A methionine set in a loop between a glycine and an alanine is the landmark of this site on a c-type cytochrome from Pseudomonadota. Around it lie more loop residues and stretches of helix.

The target sequence is: MKTLHLLAVCAALVLPASDARGEDAAAGEARYAETCINCHGKAGKGMASFPSIVGRDADYIADRLMQYRAREMVGPNSAIMMSWAEKLSDEEIANLAAYISATFQ

The binder is an antibody Fv, which starts as: VH: QVQLVQSGAEVKKPGASVKVSCKASGYTFTDYFINWVRQATGQGLEWMGWIFLLSGGAGYAQKFQGRVTMTRNTSISTAYMELSSLRSEDTAVYYCARALDLPHFFTLDYWGQGTTVTVSS VL: QSVLTQPPSVSAAPGQKVTISCSGSSSNIGVFYVSWYQQLPGTAPKLLIYDDNKRPSGIPDRFSGSKSGTSATLGITGLQTGDEADYYCGTPDNSVDEGLVFGGGTKLTVL

A model of the two together, with the target as the first chain:
């Protein structure tokens, strides 16, 4: 269960799988432009140290970002992504995952 | 106040190595990347590589792969660049530069004063 | 030969405006943000513009940046004699492995 509705849920409760949030791809685009383009590029193709994120679905992207935020090693440059993901909210992760998966097919 | 202070000028023979230091102050050292950039006299800027100071992981320009090593000592907030098998065309000013922040690791916000390395026979 | 192409020099009188172009490709400017650096004589470079058009704190608004396709432009208005410097564009490039590439630099002379 996601914590995104935490403030409202202190009065209310349960979050569905698609999140409180409803993934907001426009907010995801803004966040991607702010922080992700410098490594992964405008088209998500990346570079040697920051591999392509093209062709990944939203669950994969969200899961990987949550793993980095939790400081799980998932590849050779995990330390870099862990440092960037450290401050991402659940809402930001969902928005990024929606944007990336829809845009970089 | 962010400051990067580099080691002094070096004169080297061809085939030798040089190790340039870059001591950082005024910020949390391990939160940032350091890039190394060189500039030969009357020439433009040439990127050499980056190091992520938390992990010590580095990425090098292909031209320098095999000759350059970037390291750091976090206990004294100091980054290092070592270039081996020196040639006369390695004569340049070598800069360390701190990235603006983690997402902007190729955006070089603060620069050291530069270290002149002269390679002469 | 620079991956990014800049004019070697530009000049204008005090108070006037200049632009400095930076021409790249779809492996760099077309897909990554551009930064601009000022290098005053005898000094280290200084960041002027990042993310195509943003100014770091302390950079006056007479410096501006823009991008169209695979070309970027630095604009300087209200030229001052202290603006006499070399100006470099820089951006990531993914055509090989990875790296930061710079233009060859543009010498600005204020006449």
């Amino acid at each position: 269960m996601k914590t995104l509705h935490l403030l409202a849920v202190c009065a209310a409760l349960v979050l569905p799988a698609s999140d409180a949030r409803g993934e907001d791809a426009a907010a995801g685009e803004a966040r991607y432009a702010e922080t992700c383009i410098n490594c992964h590029g405008k088209a998500g193709k990346g570079m040697a140290s920051f591999p392509s994120i093209v062709g990944r679905d939203a669950d994969y992207i969200a899961d990987r970002l949550m793993q980095y935020r939790a400081r799980e090693m998932v590849g050779p440059n995990s330390a870099i992504m862990m440092s960037w993901a450290e401050k991402l909210s659940d809402e930001e992760i969902a928005n990024l995952a929606a944007y990336i998966s829809a845009t970089f097919q | 106040q962010v400051q990067l202070v580099q080691s002094g000028a070096e004169v080297k023979k061809p085939g030798a190595s040089v190790k340039v230091s870059c001591k950082a102050s005024g910020y949390t050292f391990t939160d940032y990347f350091i890039n190394w950039v060189r500039q030969a006299t009357g020439q433009g800027l040439e990127w050499m590589g980056w190091i992520f100071l938390l992990s010590g992981g580095a990425g090098y320009a292909q031209k320098f792969q095999g000759r350059v090593t970037m390291t750091r000592n976090t206990s004294i907030s100091t980054a290092y660049m070592e270039l081996s098998s020196l040639r006369s065309e390695d004569t340049a000013v070598y800069y360390c530069a701190r990235a603006l922040d983690l997402p902007h690791f190729f955006t070089l916000d603060y620069w050291g004063q530069g270290t002149t390395v002269t390679v002469s026979s | 030969q620079s991956v990014l192409t800049q004019p070697p020099s530009v000049s204008a009188a005090p108070g006037q405006k200049v632009t400095i172009s930076c021409s790249g490709s779809s492996s760099n400017i077309g897909v990554f943000y551009v930064s601009w650096y000022q290098q005053l004589p005898g000094t280290a470079p200084k960041l002027l513009i990042y993310d195509d058009n943003k100014r770091p704190s302390g950079i006056p608004d007479r410096f501006s940046g823009s991008k169209s396709g695979t070309s970027a432009t630095l604009g300087i208005t209200g030229l001052q004699t202290g603006d006499e410097a070399d100006y470099y564009c820089g951006t990531p490039d993914n055509s090989v492995d990875e790296g930061l590439v710079f233009g060859g630099g543009t010498k600005l002379t204020v006449l």

Numbering runs sequentially along each chain, with no antibody scheme, and binder residues are marked heavy or light. All structures and outcomes here are computed predictions, and none is a measurement. Each round compares one swap with the baseline, the best design so far.

## Round 1: light 31

Could light Val31Glu give the binder a tighter hold? Yes, the predicted hold is tighter, and the swap joins the baseline.

In CDR-L1, the valine makes a backbone-to-backbone hydrogen bond with target Lys42. Glutamate keeps it, rests against target Gly41 and Ala43, and hydrogen-bonds to the Ala43 backbone. A longer, polar side chain seems to use a backbone group that valine cannot.

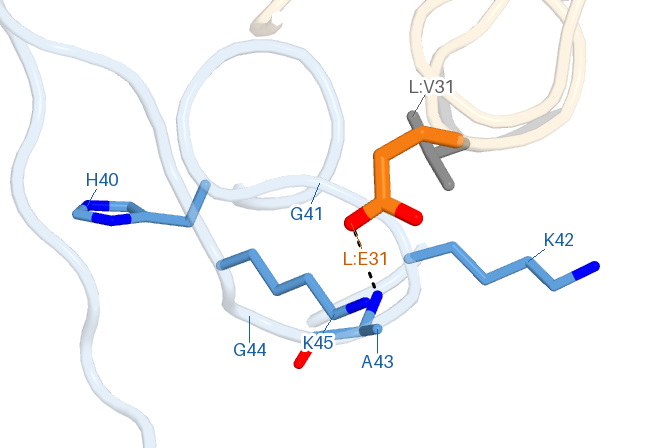
Light Val31Glu is shown with the old side chain in gray, the new one in orange and target His40 through Lys45 in blue. Throughout, dashed lines are the polar contacts of just the one model drawn; only those that persist from model to model count as bonds in the text.

## Round 2: light 30

Does light Gly30Glu weaken or strengthen the grip? Neither: the modelled grip is essentially unchanged, and the baseline stays.

Glycine and glutamate alike only graze target Lys42 from this CDR-L1 position. Neighboring light Glu31 gains a contact with target Lys45, to no evident benefit.

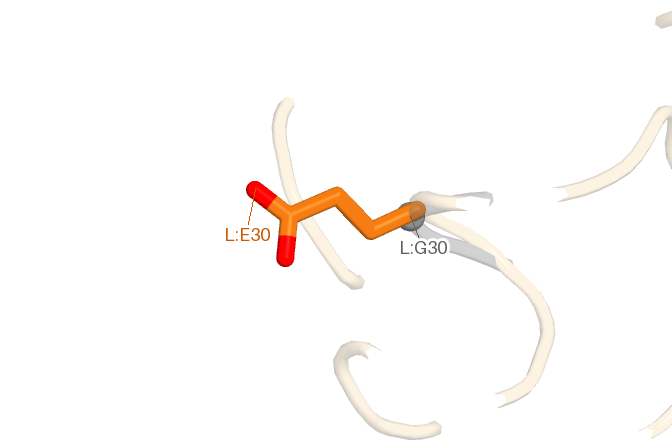
Light Gly30Glu is shown with no target residue near enough to draw.

## Round 3: light 51

What is the expected effect of light Asp51Gln on binding? Next to none, so aspartate stays.

This CDR-L2 aspartate brushes target Asn38, while glutamate brushes target Ala33 and Glu34 instead. Trading one marginal contact for another apparently matters little.

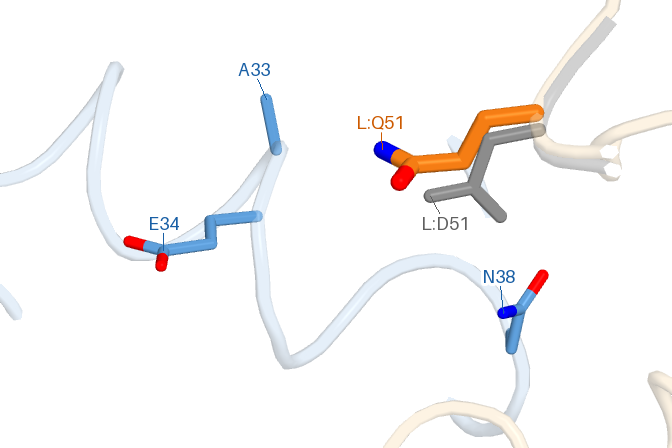
Light Asp51Gln is shown with target Ala33, Glu34 and Asn38.

## Round 4: light 31

Does light Glu31Tyr at least match the baseline? No, its predicted binding falls far short, and glutamate is kept.

Glutamate fits along target Gly41 to Ala43, bonding to the backbone. The tyrosine variant cannot be placed reliably on the target, so its contacts are unknown. The ring may be too bulky for that fit, or unable to replace the bond to Ala43.

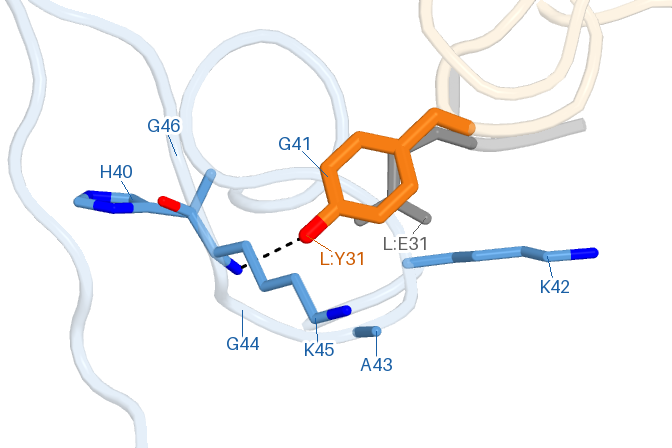
Light Glu31Tyr is shown beside target His40 through Gly46.

## Round 5: light 98

Could light Glu98Ile tighten the hold? No, the computed hold is far looser, and the swap is dropped.

In the baseline, this CDR-L3 glutamate lies against target Met47 and Ala48. Isoleucine yields no trustworthy bound arrangement to inspect. Since the glutamate hydrogen-bonds to target Ser49 in the starting design, a polar tip may matter here.

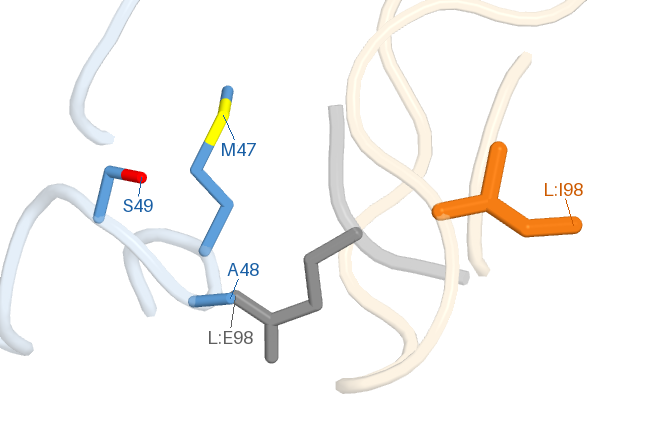
Light Glu98Ile is shown with target Met47, Ala48 and Ser49.

## Round 6: heavy 54

Is the grip weaker or stronger with heavy Leu54Asn? Neither, it is predicted to be about the same, and leucine remains.

The CDR-H2 leucine just reaches target Ser83, and asparagine makes no lasting contact. Heavy Phe52 also loses touch with target Ala79, but this edge of the interface seems forgiving.

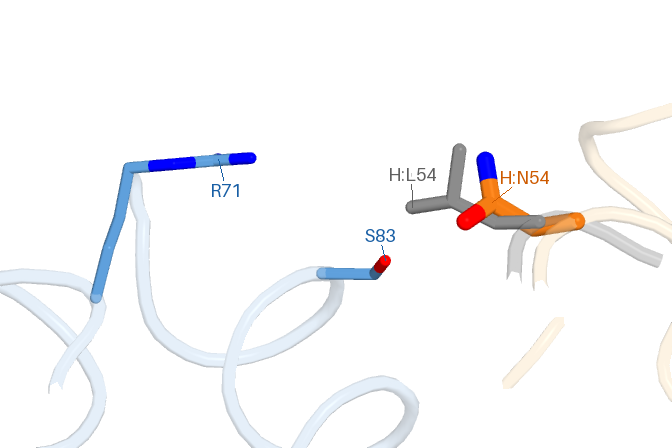
Heavy Leu54Asn is shown with target Arg71 and Ser83.

## Round 7: light 32

What should light Phe32Ile do to binding? It is expected to diminish binding greatly, so the baseline stands.

The CDR-L1 phenylalanine lies against target Gly41 and Met47, whereas the isoleucine variant has no dependable placement. Glycine leaves its backbone open to a flat ring, and methionine pairs well with aromatics. A branched side chain probably cannot copy that fit, however hydrophobic it is.

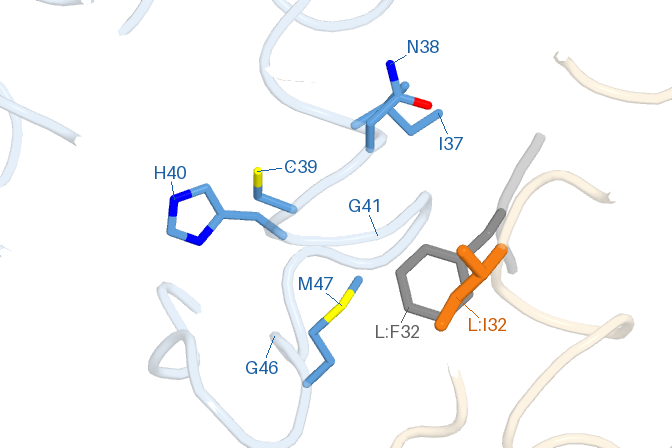
Light Phe32Ile is shown with target Ile37 through Gly41, Gly46 and Met47.

## Round 8: heavy 104

Is heavy His104Arg at least as good as the baseline? Yes, it matches it in predicted binding, though without a gain it is not carried forward.

The CDR-H3 histidine skims target Glu34 and Asn38. Arginine hydrogen-bonds to the backbone of that glutamate, but the cost of pinning down a flexible side chain may cancel the benefit.

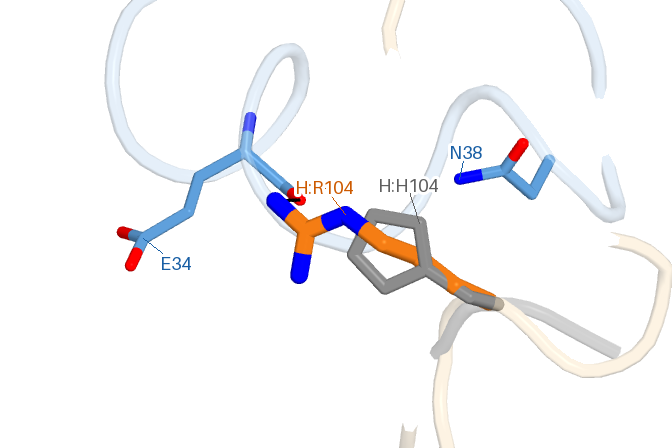
Heavy His104Arg is shown with target Glu34 and Asn38.

## Round 9: light 98

Might light Glu98Leu hold the target more tightly? No, the modelled hold is looser, and glutamate stays.

Where glutamate meets target Met47 and Ala48, leucine leaves the complex too uncertain to read. The setback is smaller than with isoleucine, but both suggest that hydrocarbon alone cannot replace this polar side chain.

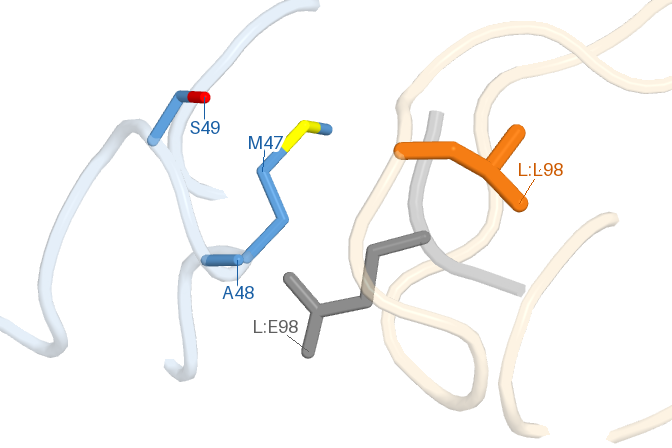
Light Glu98Leu is shown with target Met47, Ala48 and Ser49.

## Round 10: heavy 50

Does heavy Trp50Asn strengthen or weaken the grip? It weakens the predicted grip sharply and is set aside.

This CDR-H2 tryptophan presses against target Phe50 in the baseline. No reliable complex emerges with asparagine, which is probably too small and polar to stand in for a broad aromatic surface.

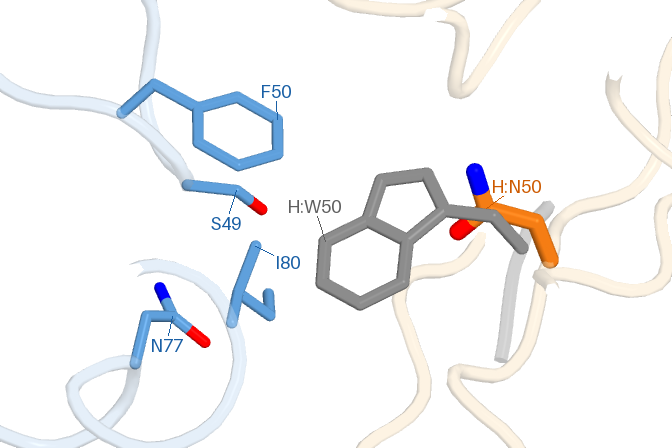
Heavy Trp50Asn is shown with target Ser49, Phe50, Asn77 and Ile80.

## Round 11: heavy 105

What effect should heavy Phe105Pro have? It is expected to enhance binding greatly, and it enters the baseline.

The CDR-H3 phenylalanine contacts target Cys39 and Phe50, while proline keeps only Cys39, so the contacts do not explain the gain. Proline restricts the backbone and may hold the loop in a shape suited to the site.

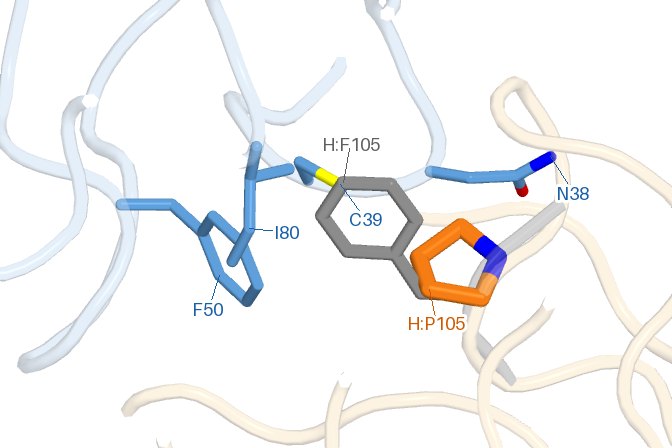
Heavy Phe105Pro is shown with target Asn38, Cys39, Phe50 and Ile80.

## Round 12: light 33

Does light Tyr33Ile clear the bar set by this baseline? No, it falls short in predicted binding, and tyrosine is retained.

The CDR-L1 tyrosine leans on target Ala33 and Ile37 and hydrogen-bonds to the Ala33 backbone. Isoleucine, shorter and without a hydroxyl, only grazes target Ile37 and Asn38, and light Phe32 loses its contact with Asn38. Heavy His104 now engages target Asn38 and heavy Pro105 reaches target Phe50, but these gains apparently do not compensate.

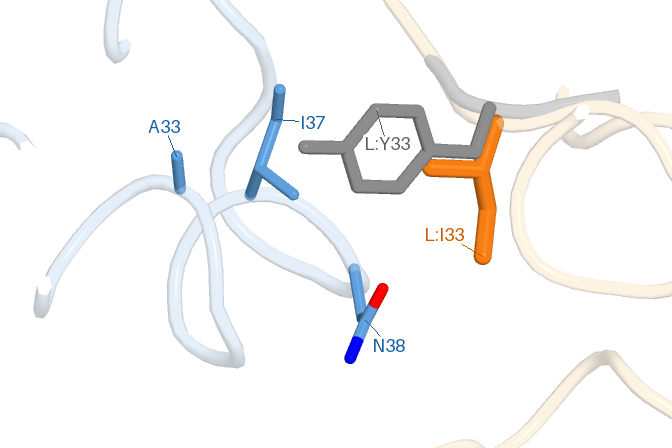
Light Tyr33Ile is shown with target Ala33, Ile37 and Asn38.

## Round 13: light 32

Could light Phe32Val make the hold tighter? No, it is predicted to be much looser, and the baseline is unchanged.

The ring now spans target Asn38, Gly41 and Met47. With valine, how the binder sits is unresolved. Like isoleucine, it probably lacks the reach and flat face this spot needs.

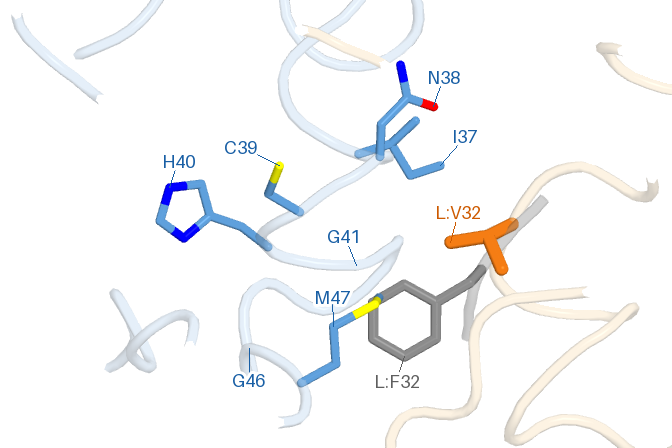
Light Phe32Val is shown with target Ile37 through Gly41, Gly46 and Met47.

## Round 14: heavy 102

Will heavy Leu102Val weaken or strengthen the grip? It strengthens the modelled grip and is carried forward.

The CDR-H3 leucine touches target Ser83 and Trp84, and valine keeps only Trp84. Nearby, heavy His104 gains a hydrogen bond to target Asn38. The smaller side chain may let the loop settle more favorably, so look beyond the swapped residue when reading a result.

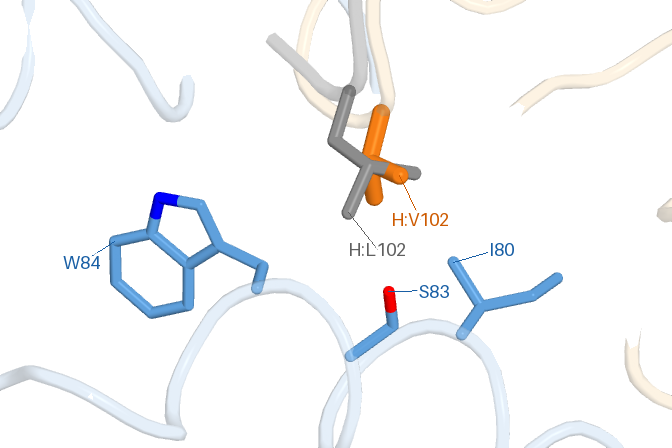
Heavy Leu102Val is shown with target Ile80, Ser83 and Trp84.

## Round 15: light 32

How is light Phe32Gln expected to affect binding? It should diminish binding severely, so phenylalanine stays.

Glutamate keeps the ring's contact with target Met47 but gives up Asn38 and Gly41. Light Pro92 picks up target Met47, yet light Glu31 no longer rests on target Gly41 and Ala43, and light Glu98 loses its bond to the target Ser49 backbone. The ring seems to help seat both light-chain loops, which would also fit the isoleucine and valine results.

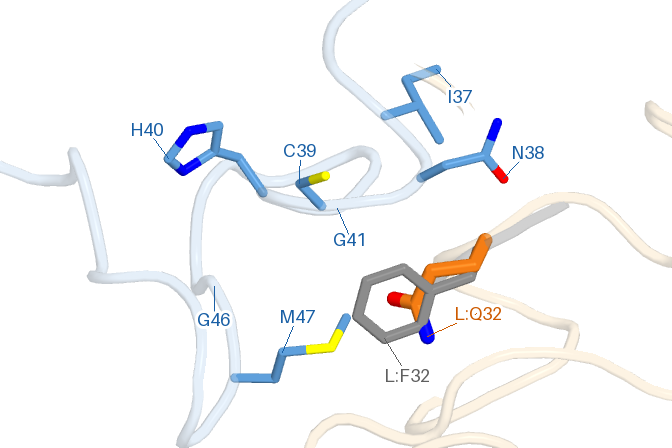
Light Phe32Gln is shown with target Ile37 through Gly41, Gly46 and Met47.

## Round 16: heavy 52

Does heavy Phe52Leu measure up to the baseline? No, its computed binding falls short, and it is not kept.

This CDR-H2 phenylalanine covers target Ala79, Ile80 and Ser83 along a helix. Leucine reaches only Ile80, and the lost coverage probably accounts for the decline.

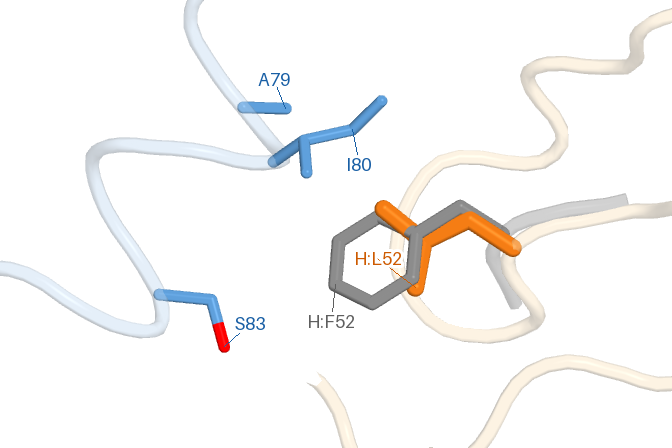
Heavy Phe52Leu is shown with target Ala79, Ile80 and Ser83.

## What the target wants

The best design is light Val31Glu + heavy Phe105Pro + heavy Leu102Val. It is predicted to bind far better than the start, with a confidently modelled interface.

Its sequence is: VH: QVQLVQSGAEVKKPGASVKVSCKASGYTFTDYFINWVRQATGQGLEWMGWIFLLSGGAGYAQKFQGRVTMTRNTSISTAYMELSSLRSEDTAVYYCARALDVPHPFTLDYWGQGTTVTVSS VL: QSVLTQPPSVSAAPGQKVTISCSGSSSNIGEFYVSWYQQLPGTAPKLLIYDDNKRPSGIPDRFSGSKSGTSATLGITGLQTGDEADYYCGTPDNSVDEGLVFGGGTKLTVL

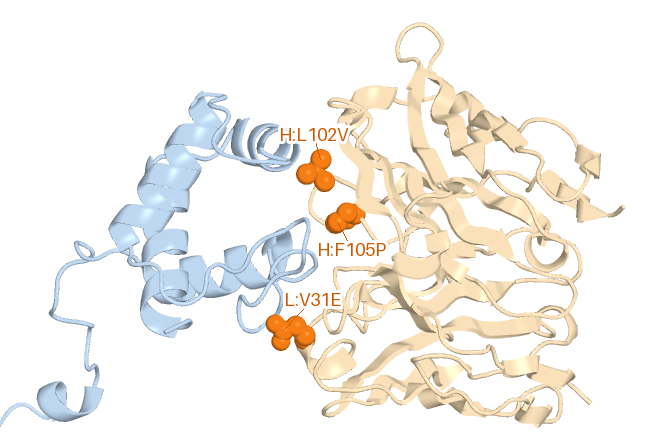
The final complex is shown with the target in pale blue, the binder in pale orange and the side chains changed from the start as orange spheres.

On the light chain, the predictions favor aromatic rings flanked by polar side chains that bond to the target's backbone. Light Phe32 covers target Asn38, Gly41 and Met47, and light Tyr33 reaches target Ala33. Light Glu31 and light Glu98 bond to target Ala43 and Ser49, respectively.

On the heavy chain, they favor large aromatics at heavy 50 and 52, against target Phe50 and the helix bearing Ile80. In CDR-H3 they prefer compact residues: heavy Val102 on target Trp84, and heavy Pro105 on target Cys39 and Phe50. Heavy Phe33, Pro103 and Phe106 and light Asn94 also make contact, but no swap tests them.

The predictions argue against replacing the rings at light 32 and 33 or heavy 50 and 52 with smaller side chains, against tyrosine at light 31, and against isoleucine or leucine at light 98. The swaps tried at light 30 and 51 and heavy 54 and 104, where the original contact is glancing, leave predicted binding about where it is.